Biochemist: How does a nanobody grip a surface where small, greasy helix side chains lie among charged ones, beside exposed strands? The target is a DNA-binding protein, and both chains are numbered sequentially.

Target: MPGTLLLDSEGLSKLYRKDRTVMALVQAAAEEGVRVATSAMTTLEADYERIHPARIKWILSRVDVHDVTKEITDQAAALLRAHRLHGHTYAIDAAFAVIARDASRPVTVLTSDPEDLTLLCGPSVGVVKV

Starting nanobody: DVQLVESGGGLVHPGGSLRLSCAASGRVLRYLLMGWFRQAPGKDREFVAAITWKSGRTYYADSVQGRFTISRDNDKNSVYLQMNSLKPEDTAVYYCAALGYDSSTPYGPLYMYWGRGTQVTVSS

A model of the two together, with the target as the first chain:
Amino acid sequence: MPGTLLLDSEGLSKLYRKDRTVMALVQAAAEEGVRVATSAMTTLEADYERIHPARIKWILSRVDVHDVTKEITDQAAALLRAHRLHGHTYAIDAAFAVIARDASRPVTVLTSDPEDLTLLCGPSVGVVKV
Amino acid sequence: DVQLVESGGGLVHPGGSLRLSCAASGRVLRYLLMGWFRQAPGKDREFVAAITWKSGRTYYADSVQGRFTISRDNDKNSVYLQMNSLKPEDTAVYYCAALGYDSSTPYGPLYMYWGRGTQVTVSS
């Protein structure tokens, strides 16, 4: 199974800004049939006025953008309670982690700050710092 | 266990050339990407170049574009960095890096692997 490469807001932001490491990782994943994905909330969080809207649209057309549904937020709330974390601090990461836990395996997350996502995504999801 | 071994570093005069090699060994099911990073004293590690394993598409940092060329040999699980027109600011430890699936976890996620580094010094 080729699996899923998930970009959090930092990973997606770096892709927008032509970070060479993230560009190479996303290209290599695509060449191997790995699905590049993110959450809809992540696209909002990574939105950046200096990037031309046409470039953002082009990038997102190549990325599987997952809705953040009530089912996802219910699961995210349960995940936060299990880890004794507060929603006002961790809501976006928790919803993202639920999407990662549900994605087609194997699942890898690209992030610049892996600590929280390593905790929330659990041991079956890989977290690669970028 | 995955092991990346760099070689080819050394001391060179400005304007000179060096060729770095990195051989990967151990139990990796499939490499997706290999490349080079570097770190000068007191600075953060920075991207230098990468090559996608399947198609051979290349990426370069702006500071090395046109002077450095990355290449690969899939049969030898090796990546090479030809460094031409070297400048004192290219002085750094160069690290090989690879992204791939580990054979010990055949349905596991992608892992990033790092070599120990090789010193490149550009000095008159």

Structural biologist: It must cover the nonpolar patch while satisfying the polar rim. Every structure and binding change here is a computed prediction, not an observation. Each variant edits the incumbent, the best nanobody so far.

Biochemist: What do T52N, R57H and M112Y do?

Structural biologist: The variant ranks far worse, with no reliable pose. In CDR2, T52 normally hydrogen-bonds to target E31 and R57 leans on target Q27, while CDR3's M112 covers target V128. Any of these contacts might suffer.

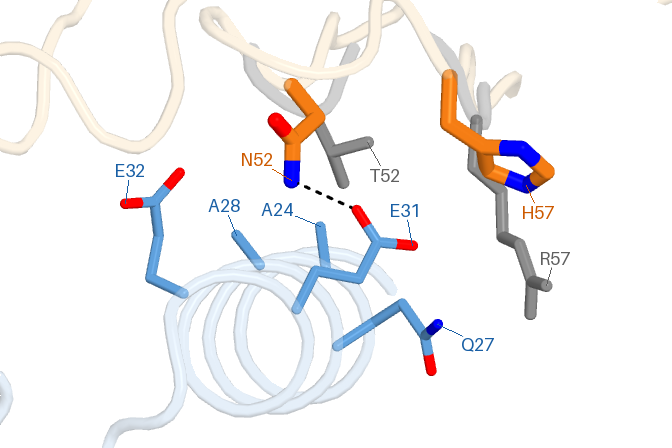
T52N and R57H near target Q27, A28 and E31, with old side chains gray, new ones orange and target residues blue. In every panel, a dashed line is a polar contact in that particular model; some don't hold up in repeat predictions, and the text doesn't count them.

Biochemist: And Y31R, L33K, R57M and Y107F?

Structural biologist: They underperform badly in silico, leaving the placement uncertain. CDR1's L33 sits against target A24, L25 and A28, where lysine would plausibly bury an unpaired charge.

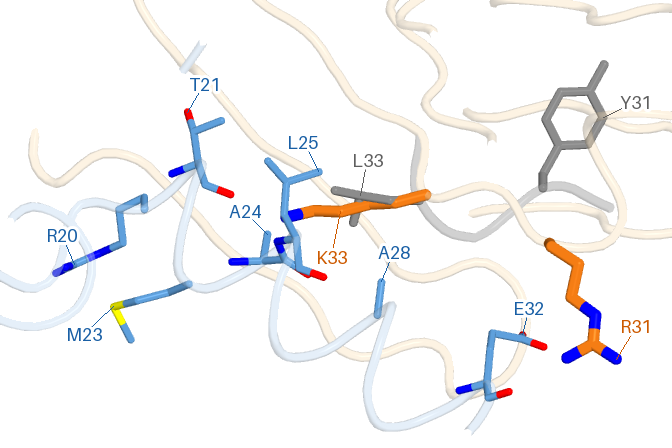
L33K and Y31R, overlaid on the earlier pose, near target A24, L25, A28 and E32.

Biochemist: What about A50I, T52P, Y59L and L110T?

Structural biologist: This ranks far worse, and the nanobody shifts. I50 presses closer to target A24, but proline cannot supply T52's hydrogen bond to target E31, and L59 gives up target M23 and A24. T110 bonds to the target strand, yet R30 loses its salt bridge to target E32.

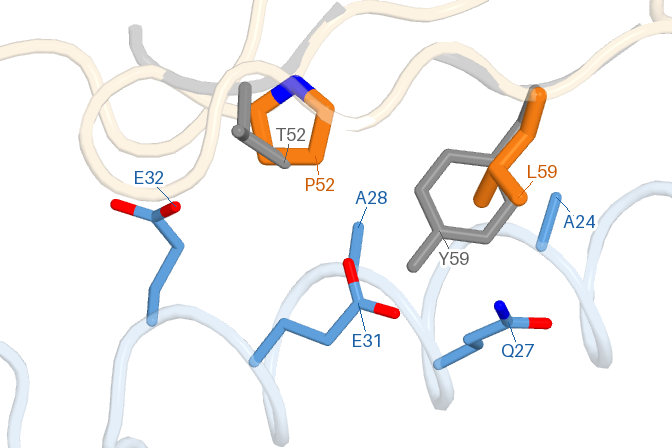
T52P and Y59L near target Q27, A28 and E31, with the old binder overlaid on the new pose.

Biochemist: L32I, S55H and P106S?

Structural biologist: The variant ranks better and becomes the incumbent. I32 still meets target A28 and E32. H55 keeps the backbone bond to target E31, trading serine's other hydrogen bond for packing, and S106 has no lasting target contact. These contacts don't explain the gain.

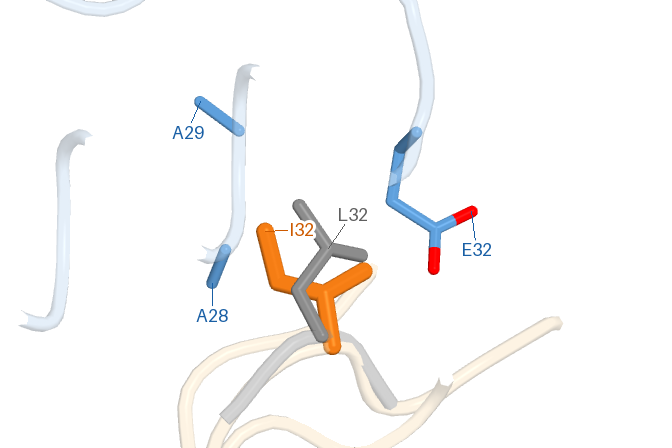
L32I beside target A28, A29 and E32.

Biochemist: How do I32V, A50D and Y59F fare?

Structural biologist: Far worse in the ranking, without a dependable pose. Valine and phenylalanine are modest trims, so I suspect the aspartate, which puts charge where A50 grazes nonpolar target A24.

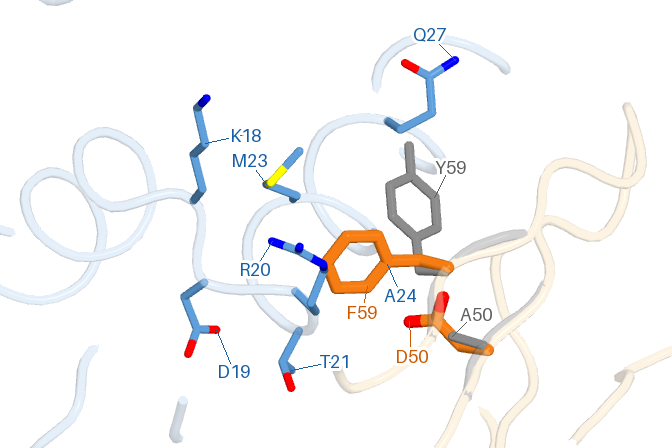
Y59F and A50D, overlaid on the earlier pose, near target M23, A24 and Q27.

Biochemist: Take Y31I, L99Y, Y107D and M112R.

Structural biologist: Together they outperform the incumbent in silico and are carried forward. In CDR3, Y99 still covers target L25, D107 lies against target R105, a suitable neighbor for an acid, and R112 exchanges contact with target V128 for a hydrogen bond to target K129's backbone. Y101 regains contact with target P106, while I31 has no steady partner. No single edit can claim the gain.

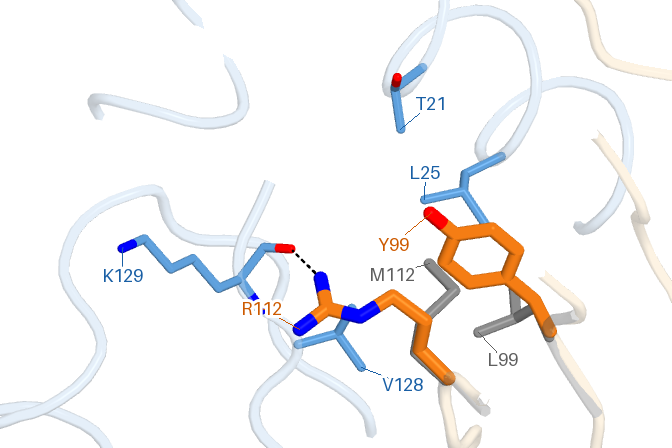
L99Y and M112R near target L25, V128 and K129.

Biochemist: I32Y, K54R, Y101I and L110N?

Structural biologist: That ranks worse, although R54 adds a salt bridge to target E32, and Y32 and I101 keep their partners. N110 still hydrogen-bonds to target T108, but no longer through its backbone, which may loosen the hold on that strand.

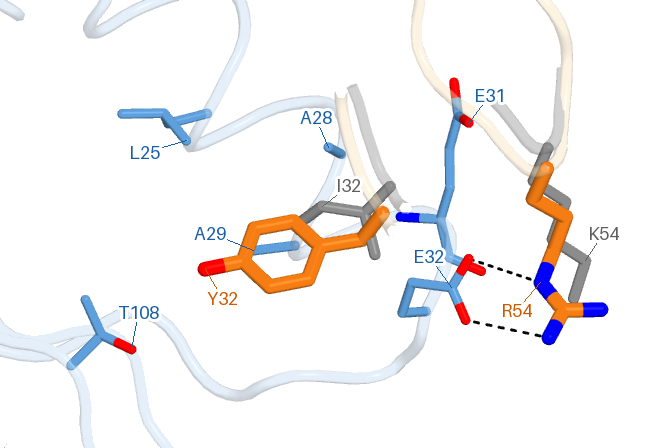
I32Y and K54R near target A28, E31 and E32.

Biochemist: What comes of I32D, Y99T, D107N and L110Y?

Structural biologist: A far worse rank and a shifted pose. D32 puts negative charge beside target E32, probably repelling it, and R30's salt bridge there disappears. T99 still reaches target L25, but N107 and Y110 lose their partners.

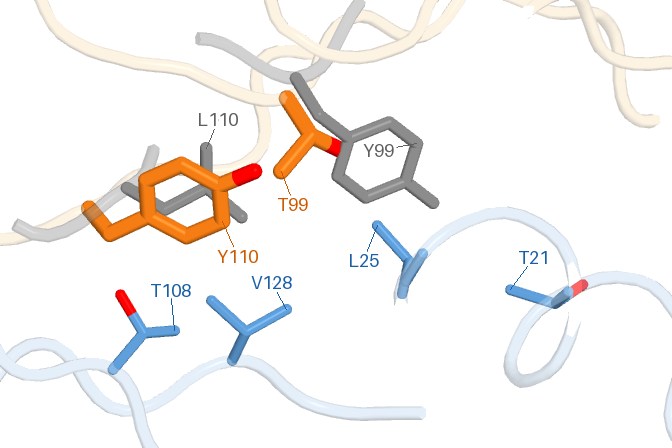
L110Y and Y99T near target L25, T108 and V128.

Biochemist: And Y99E, G108T and L110I?

Structural biologist: They underperform in silico. I110 preserves leucine's contacts with target T108, and the new threonine only skims target P106. E99 still touches target L25, so the cost may be holding a carboxylate against hydrocarbon.

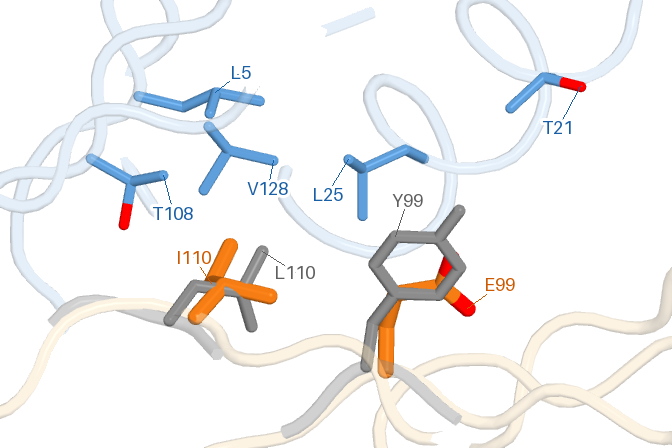
L110I and Y99E near target L25, T108 and V128.

Biochemist: R57N, Y99R, D107F and L110H?

Structural biologist: The variant ranks far worse, and its pose moves. N57, R99 and H110 let go of target Q27, L25 and T108 respectively, while F107 merely brushes target V34 and P106. R30's salt bridge and R112's hydrogen bond also go.

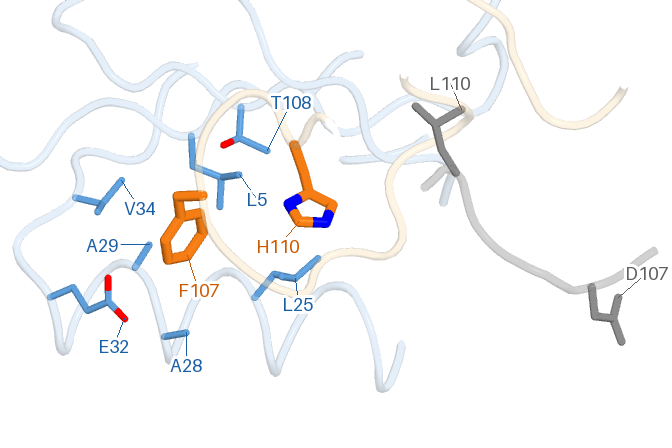
D107F and L110H near target V34 and T108, with the old binder overlaid on the new pose.

Biochemist: How about L33A, R57W, Y59N and Y101L?

Structural biologist: These underperform heavily in silico. W57 keeps target Q27, but A33 hardly reaches target A28, N59 leaves target M23, A24 and Q27 for R20, and L101 loses target P106. The smaller side chains probably leave the helix poorly covered.

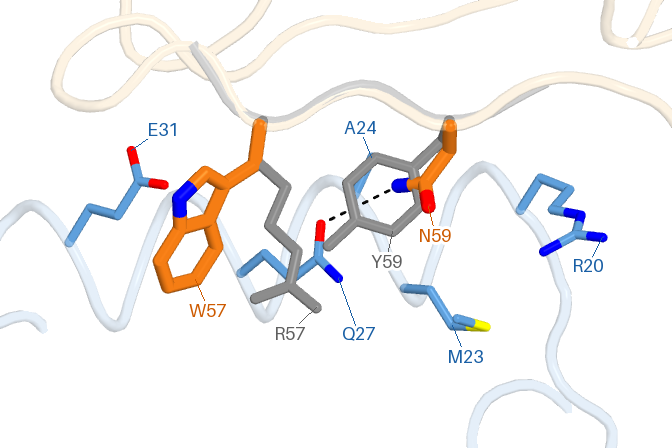
Y59N and R57W near target R20, M23, A24 and Q27.

Biochemist: I32E, Y99L, G108N and P109G?

Structural biologist: They rank far worse, and no pose is trustworthy. The starting design already accommodates L99. Likelier causes are another acid facing target E32, or flexible glycine replacing the proline that rests on target G126.

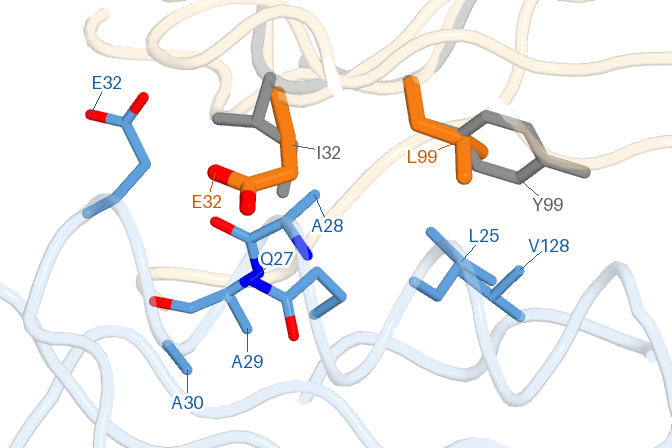
I32E and Y99L, overlaid on the earlier pose, near target L25, A28 and E32.

Biochemist: What happens with T52E, K54Q, Y59R and L110D?

Structural biologist: This too ranks far worse, with its placement unresolved. Glutamate replaces a hydrogen-bond donor beside target E31, inviting repulsion, and K54's positive charge leaves that acidic rim. Y59 and L110 also give way to charged residues at packing sites.

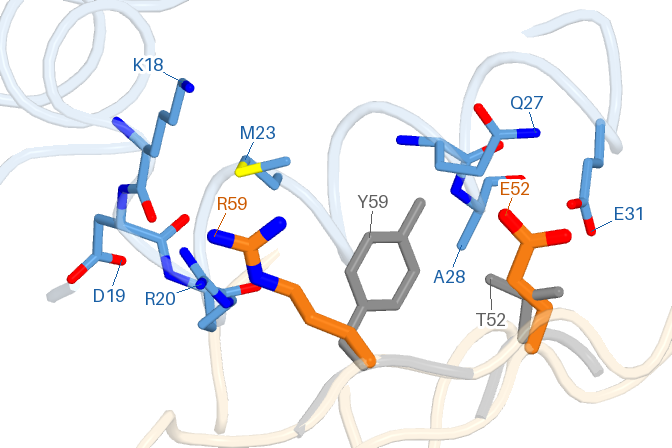
Y59R and T52E, overlaid on the earlier pose, near target M23, Q27 and E31.

Biochemist: Y59F, Y99V and L110S?

Structural biologist: The combination ranks worse. F59 keeps tyrosine's helix contacts and V99 still meets target L25, but S110 releases target T108, and P109 leaves target G126. Serine may be too small to seat the loop.

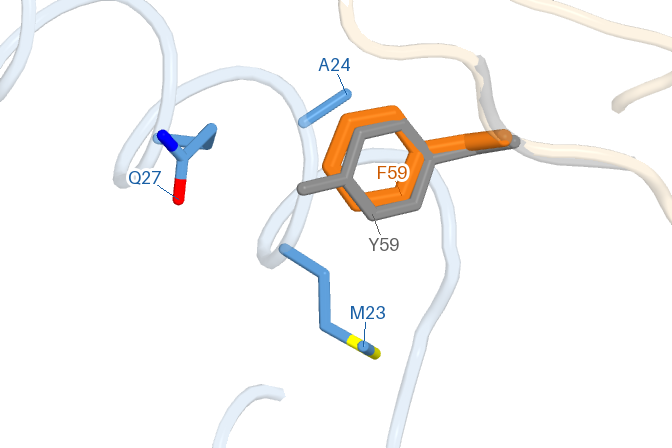
Y59F against target M23, A24 and Q27.

Biochemist: And Y99K, D107S and G108A?

Structural biologist: In silico they underperform severely, giving no credible pose. Lysine would bring charge to target L25, while serine removes the acid beside target R105. Either could matter, as could stiffening the loop with alanine.

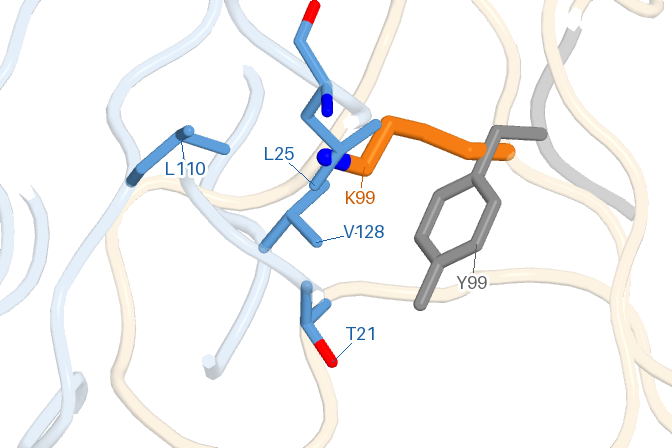
Y99K, overlaid on the earlier pose, near target T21, L25 and V128.

Biochemist: K54S, H55S and G100A?

Structural biologist: The rank is essentially unchanged, so the incumbent stays. S54 has only a glancing contact with target E31 and E32, S55 recovers its extra hydrogen bond to target E31, and A100 makes no steady contact. Either these positions are tolerant or the effects cancel.

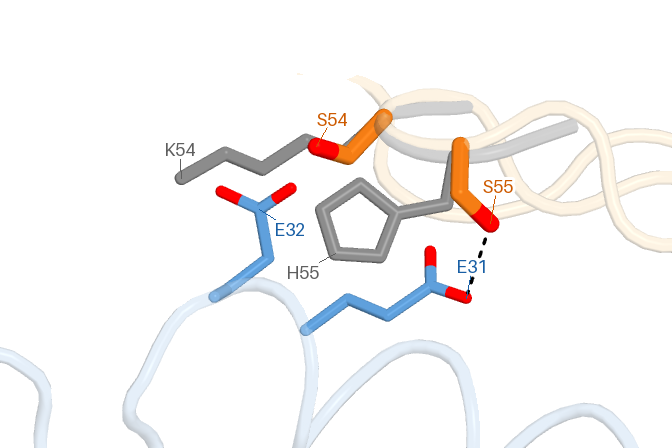
K54S and H55S beside target E31 and E32.

Biochemist: What about I32N, L33D and Y59E?

Structural biologist: They rank far worse, with no convincing pose. Side chains that covered the target helix from M23 to A28 become polar or acidic, and burying those would probably mean shedding water for little return.

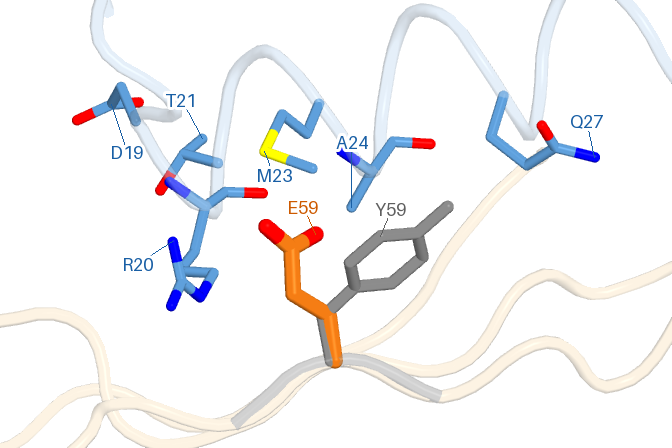
Y59E, overlaid on the earlier pose, near target M23, A24 and Q27.

Biochemist: Which design is best overall?

Structural biologist: The one carrying Y31I, L32I, S55H, L99Y, P106S, Y107D and M112R. It ranks far better than the start, with a confidently predicted interface.

Final nanobody: DVQLVESGGGLVHPGGSLRLSCAASGRVLRIILMGWFRQAPGKDREFVAAITWKHGRTYYADSVQGRFTISRDNDKNSVYLQMNSLKPEDTAVYYCAAYGYDSSTSDGPLYRYWGRGTQVTVSS

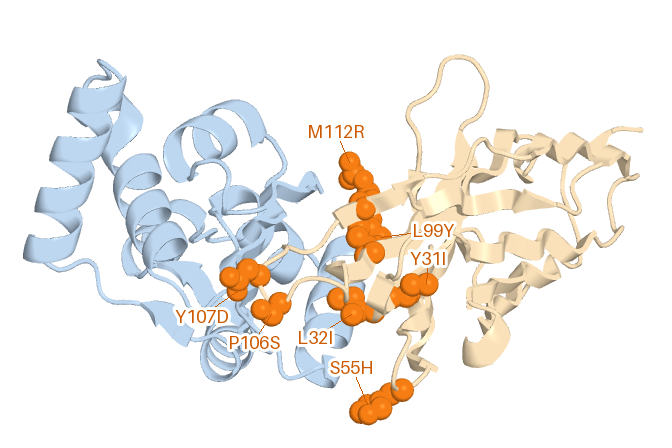
The final complex, target pale blue and binder pale orange, with side chains that differ from the start as orange spheres.

Biochemist: So what does this target want?

Structural biologist: The predictions favor nonpolar cover for its helix, from the nanobody's I32, L33, aromatic Y59 and Y99, and framework F47. At the rim, they favor complementary partners: positive R30 for target E32, T52's hydroxyl and position 55's backbone for target E31, and acidic D62 for target R20. In CDR3, the preferred design sets Y101 against target P106, D107 by target R105, P109 on target G126, aliphatic L110 along target T108, and R112 at target K129's backbone.

Since the edits come in groups, individual preferences remain inferences. The predictions argue against acids at nanobody positions 32 and 52, charge at 33, 50, 59 or 99, much smaller side chains at 33 or 59, and replacements at 110 that give up its backbone bond to the target strand.